The starting design is a 120-residue nanobody set against a sulfurtransferase from Gammaproteobacteria. All structures and binding outcomes here are computed, with none measured in an experiment.

Target sequence: MQTINRQELEAMNGRENRDFVLINVLPREDFRREHIRTSINIPKACEDFAEQVERVAGSKERNVVLYCANFDCPLSTEAAHKLDEAGFRHVYDYEGGTADWLQNHH

Starting nanobody: EVQLVESGGGLVQPGGSLTLSCAASGFTVSTARMAWYRQAPGKKRELVAGVLRSGFTVYMDSVKGRFTISRDNAKNSVYLQMNSLRAEDTAVYYCAALLVTRRGRARWYWGQGTLVTVSS

This is the structural model for those sequences.
Amino acid sequence: MQTINRQELEAMNGRENRDFVLINVLPREDFRREHIRTSINIPKACEDFAEQVERVAGSKERNVVLYCANFDCPLSTEAAHKLDEAGFRHVYDYEGGTADWLQNHH
Amino acid sequence: EVQLVESGGGLVQPGGSLTLSCAASGFTVSTARMAWYRQAPGKKRELVAGVLRSGFTVYMDSVKGRFTISRDNAKNSVYLQMNSLRAEDTAVYYCAALLVTRRGRARWYWGQGTLVTVSS
């Protein structure tokens, strides 16, 4: 997997061809309380996590960006590792999470 | 096998400066999310500053402009430069690393801590 910072994710969102999927890996309750608007919730804890991500992305070749709550949260890194093991080709870990994003996007 | 050894703590007057060092072994610091946390008596451990694998840095609001985290890949070390120190900065400071284990879990590994006391 690779890492992506807030500025790089902003650049991806600004492209006319948005050929990526943004995934929040927190439990549904945490996602409902706050999240990045353009993201989809697939909890890392779910048993078929990699299969659900493939269904949403349409293939393992699509760019996938994962995030969770904040700098302390390890779940996006774990989820990214799991997708690497499952053969996804373009996995990005947004380590700053919801906290970093919302600090700059109300 | 993963070890984080902090040094540089001590007694300093308000307005003073101090540099904390963290020597890492068992992994390469550029492959990990590295951080300094602190814990004052009776309080929760809190993030002070972090450096992401990409080199991007984050800071808690109360230390922005006063503290600087840095990473030296050649020395496999992380530093915290603390300037304009205040009494409320008194705490045990911990070096921490987020690493992915062989089982695919991501875990925070912690040093032993180094005490910083800011007192006149």

Residues are numbered sequentially along each chain, not by an antibody scheme. The nanobody surrounds the target's loop residue F71 with R33, A35, L47, L52, V58 and W108. From CDR1, R33 also hydrogen-bonds to target T77 and the backbone of F71 and C73, and forms a salt bridge with E95. In CDR2, R53 pairs with the target's acidic D93 and E95. Framework residue Y37 hydrogen-bonds to target D72, while CDR3 lays L98, V100 and A106 along the target helix bearing P74, T77, E78 and H81.

The first candidate, G50Y+R53Q+V100T+G104Q, is predicted to bind far less tightly than the starting design. It cannot be placed reliably on the target, so its contacts are unknown. Glutamine lacks the charge that R53 offers to target D93 and E95, and a tyrosine replacing G50 might crowd target F71, but neither change is tested alone.

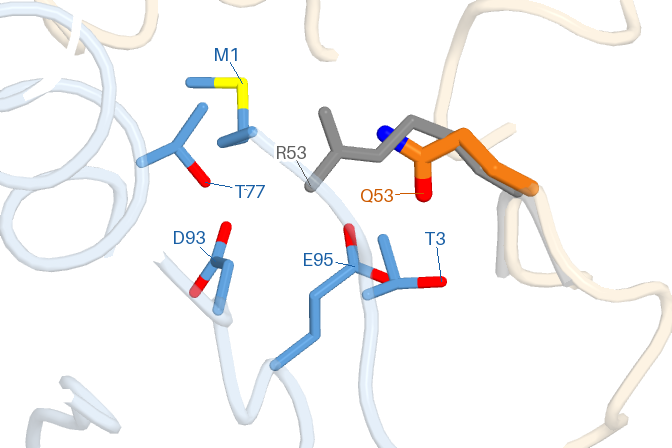
R53Q laid onto the earlier pose near target T3, D93 and E95, with the old side chain gray, the new one orange and target residues blue. Only one of the repeated predictions is pictured each time, with dashes for its possible hydrogen bonds; the discussion ignores those that don't recur across predictions.

Relative to the starting design, F56D makes a better predicted binder. In CDR2, F56 only grazes target Q7, and the aspartate similarly skims N5 and R6. A small polar group may suit this polar edge better than an aromatic ring, though such faint contacts explain little. The change is kept, despite binder A106 losing touch with target T77.

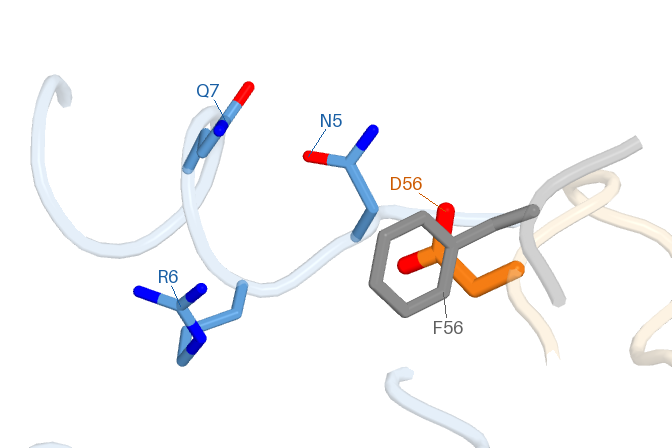
F56D beside target N5, R6 and Q7.

With L52Y+R107D, the complex is expected to form more readily than with the best design so far. Y52 retains the leucine's contacts with target F71 and E95 and extends to G96, suggesting that a ring covers this patch more fully. Position 107 in CDR3 has no lasting contact before or after. Both changes carry forward, their separate effects unknown.

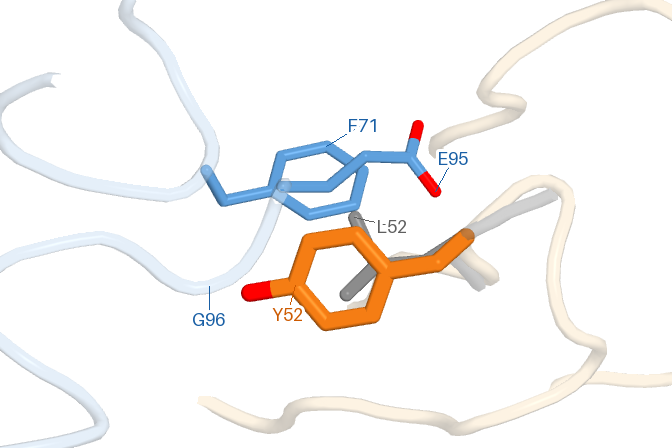
L52Y against target F71, E95 and G96.

S54T+D56N+V100L is predicted to enhance affinity further. Where S54 in CDR2 only brushes the target, T54 rests against T3, I4 and N5, and nearby N56 gains a hydrogen bond to target N5. In CDR3, the longer L100 reaches target T77 as well as H81. Closer fit in either loop could account for the gain, and all three changes join the best design so far.

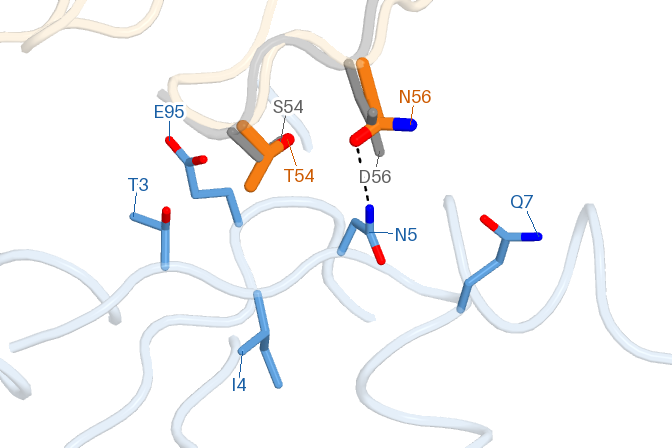
S54T and D56N near target T3, I4, N5 and Q7.

The R33A variant binds far less tightly in the prediction than the best design so far. Alanine still touches target F71, but loses the hydrogen bonds to the target backbone and T77, along with the salt bridge to E95. As a lone change, it shows how much depends on this arginine, probably because its long, charged side chain ties several parts of the site together.

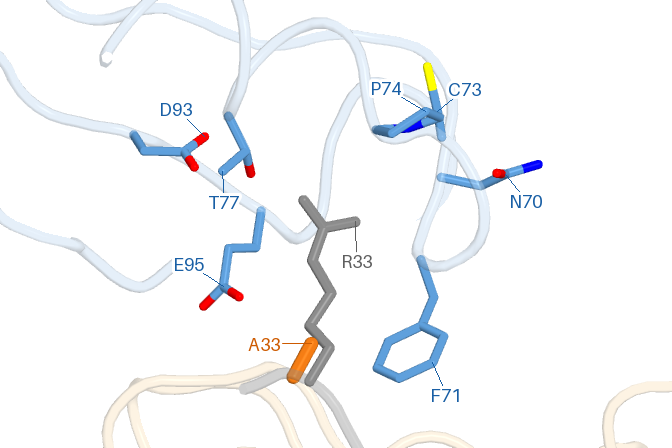
R33A among target F71, C73, T77 and E95.

Compared with the best design so far, A35W+Y52S+T54Y makes a far poorer predicted binder. No dependable pose emerges, so any explanation rests on the old contacts. Tryptophan may not fit where A35 meets target F71, serine removes the ring covering target F71, E95 and G96, and tyrosine may be too bulky beside target T3, I4 and N5.

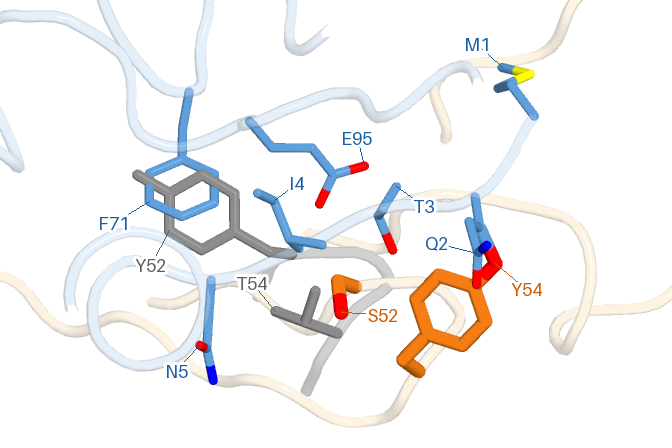
T54Y and Y52S near target T3, I4, N5, F71 and E95.

With Y52L+R103H+A106K, the modelled complex forms far less readily. Returning to leucine gives up target G96, while position 103 stays clear of the target. K106 keeps the backbone hydrogen bond to target E78 and adds contact with P74 and T77, but binder L100 loses target T77 and binder W108 loses its hold on target D72. The lysine may be displacing its CDR3 neighbours, a reminder to look beyond the changed residue.

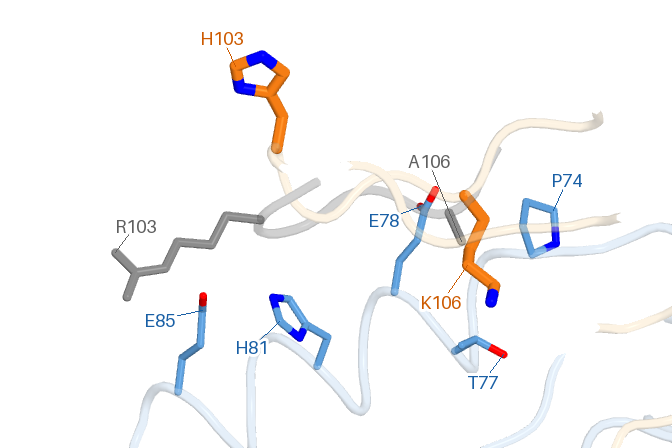
A106K and R103H near target P74, T77, E78 and H81.

R33Y+R103K+G104H is computed to reduce affinity sharply. The candidate has no trustworthy placement on the target. Binder positions 103 and 104 make little or no contact beforehand, so suspicion falls on R33Y: tyrosine cannot form the salt bridge to target E95, and R33A has already shown the cost of losing the arginine.

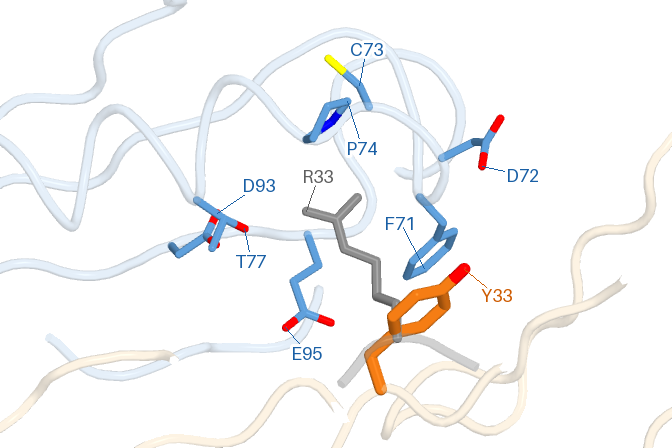
R33Y near target F71, C73, T77 and E95.

The Y52F+T54Q+G104D variant is predicted to bind about as tightly as the best design so far. F52 covers the same target residues as tyrosine, suggesting that the ring matters more than its hydroxyl. Q54 adds hydrogen bonds to target T3, N5 and E8, and D104 bonds to target H81. However, D104 sits near the like charge of target E85, and binder N56 loses its bond to target N5. Gains and losses may cancel, and the changes are not kept.

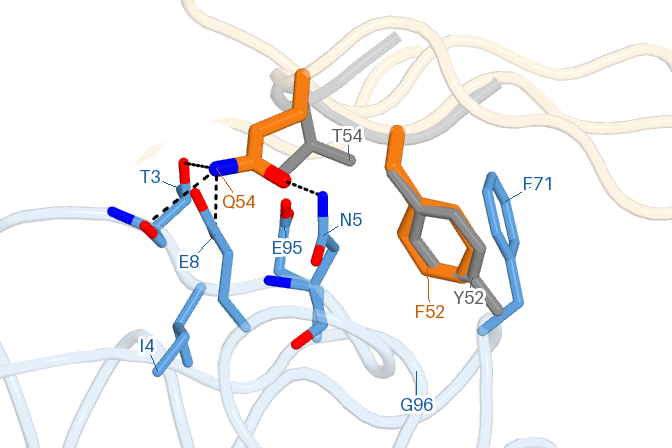
T54Q and Y52F beside target T3, N5, E8, F71, E95 and G96.

Relative to the best design so far, R33K+V58T+L100F gives a poorer binder in the model. Lysine preserves the bonds to the backbone of target F71 and C73, but not the bond to T77 or the salt bridge with E95. T58 still meets target F71, and F100 adds contact with target E78. A likely reading is that positive charge alone cannot replace arginine's branched tip, although the other changes may contribute.

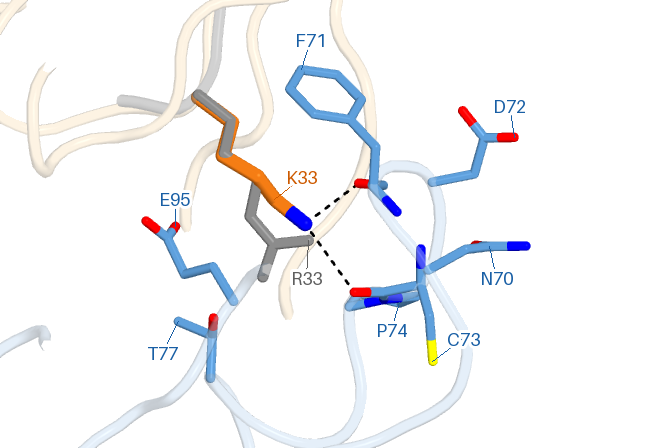
R33K among target F71, C73, T77 and E95.

After Y52S+R103Y+R105K, the complex is predicted to form far less readily. Serine leaves target F71 and G96 and scarcely reaches E95. Binder A35, R53 and T54 also lose packing against target F71, E95 and I4 respectively, though binder R33 gains a salt bridge to target D93. Positions 103 and 105 remain peripheral, which points to the missing ring at 52 as the probable cause.

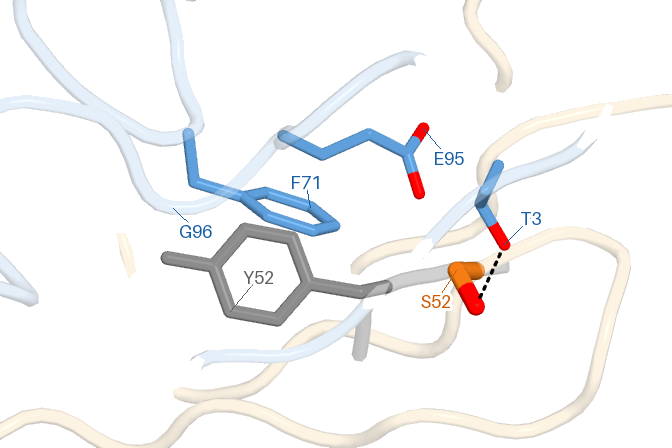
Y52S near target T3, F71, E95 and G96.

V51K+R53N+N56I+R105K is expected to reduce affinity. N53 hydrogen-bonds to target E95 but forfeits the salt bridges to D93 and E95, and I56 cannot keep the side-chain bond to target N5. K105 gains a salt bridge with target E78 as binder A106 loses its backbone bond there, and position 51 remains marginal. Lost charge pairing at the acidic patch is a plausible cause, though it is not isolated.

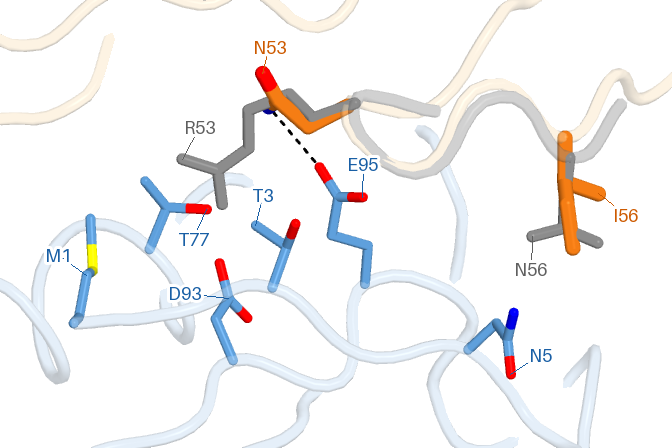
R53N and N56I near target T3, N5, D93 and E95.

The R102S variant is computed to bind about as tightly as the best design so far. Neither side chain makes a persistent contact from this CDR3 position, so its charge appears dispensable. The design stays as it is.

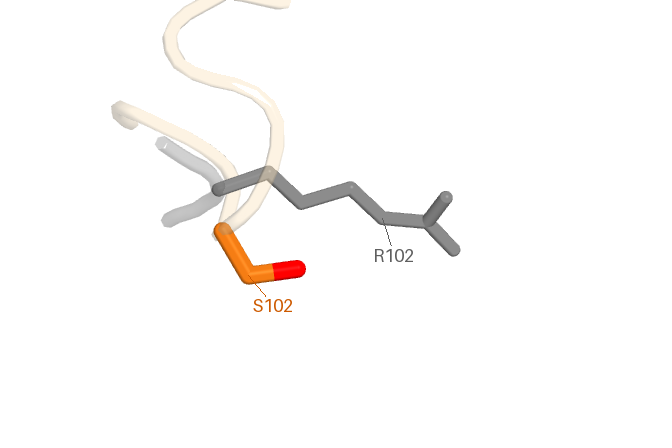
R102S, with no target residue close enough to draw.

Against the best design so far, R103S makes a roughly equivalent predicted binder and is not adopted. Again, neither residue engages the target. The contrast with R33 suggests that an arginine's value here depends on having partners within reach.

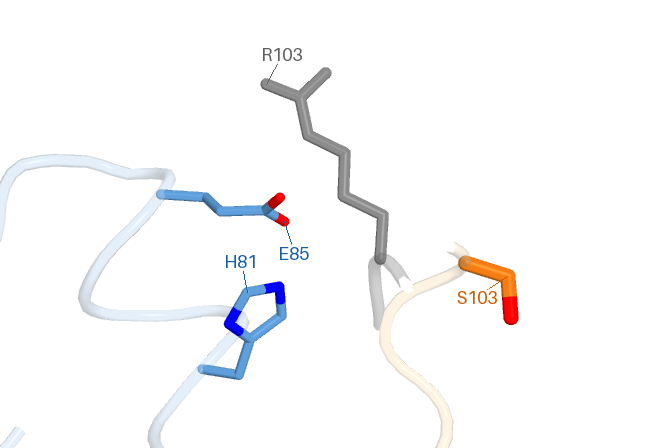
R103S with target H81 and E85.

With V58I+L99V+T101S+R102S, the modelled complex forms more readily. I58 keeps the valine's contact with target F71, and its extra carbon may fill that space better. V99 stays off the target, S101 and S102 lightly brush target H81, and binder R53 gains a hydrogen bond to target T77. R102S alone made little difference, so the gain probably involves the other changes. All four carry forward.

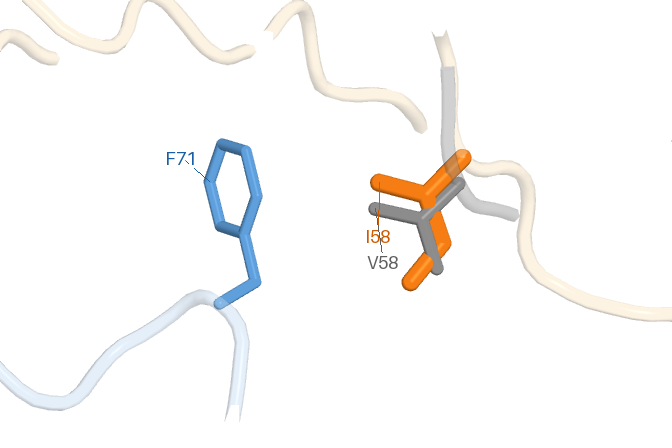
V58I beside target F71.

R103Y is predicted to be affinity-neutral against the new best design so far and is not retained. Arginine and tyrosine both merely skim target H81. This tolerance supports the idea that R103Y did not drive the earlier loss with Y52S+R103Y+R105K.

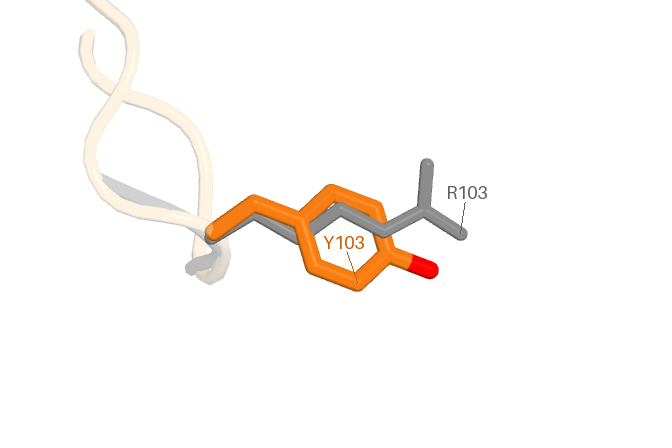
R103Y, with no target residue near enough to show.

The N56S variant is expected to bind about as tightly as the best design so far. Serine gives up the hydrogen bond and close contact with target N5, so these seem to contribute little. N56 stays.

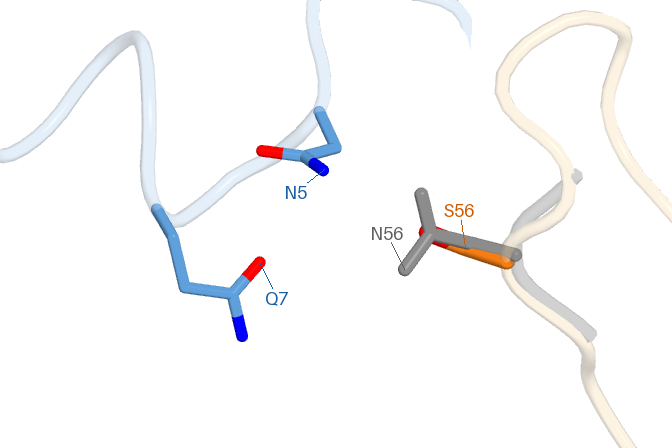
N56S beside target N5 and Q7.

The best design overall carries L52Y+S54T+F56N+V58I+L99V+V100L+T101S+R102S+R107D. It is predicted to bind far better than the starting design, with a confidently modelled interface.

Final sequence: EVQLVESGGGLVQPGGSLTLSCAASGFTVSTARMAWYRQAPGKKRELVAGVYRTGNTIYMDSVKGRFTISRDNAKNSVYLQMNSLRAEDTAVYYCAALVLSSRGRADWYWGQGTLVTVSS

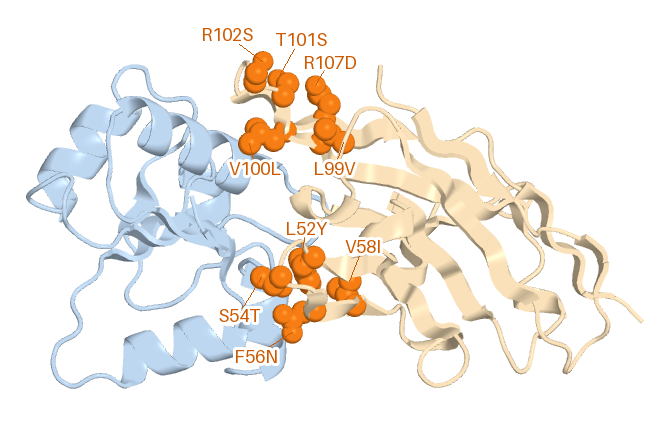
The final complex, with the target pale blue, the binder pale orange and side chains that differ from the start as orange spheres.

The predictions favor a binder that encloses target F71 and meets the acidic D93 and E95 with arginines. The evidence is strongest for binder R33, while support for R53 comes from combined changes. Around F71, the favored binder has an aromatic ring at 52, a small residue at 35 and hydrophobic side chains at 47, 58 and 108, with Y37 and W108 also bonding to target D72. Of these, positions 37, 47 and 108 are never varied. At the edges, threonine or glutamine suits binder position 54, a small polar residue suits 56, and leucine at 100 fits the target helix, while 102 and 103 tolerate substitution. The predictions argue against replacing R33 and, less directly, against neutralizing R53, removing the ring at 52 or adding bulk at 35 or 106.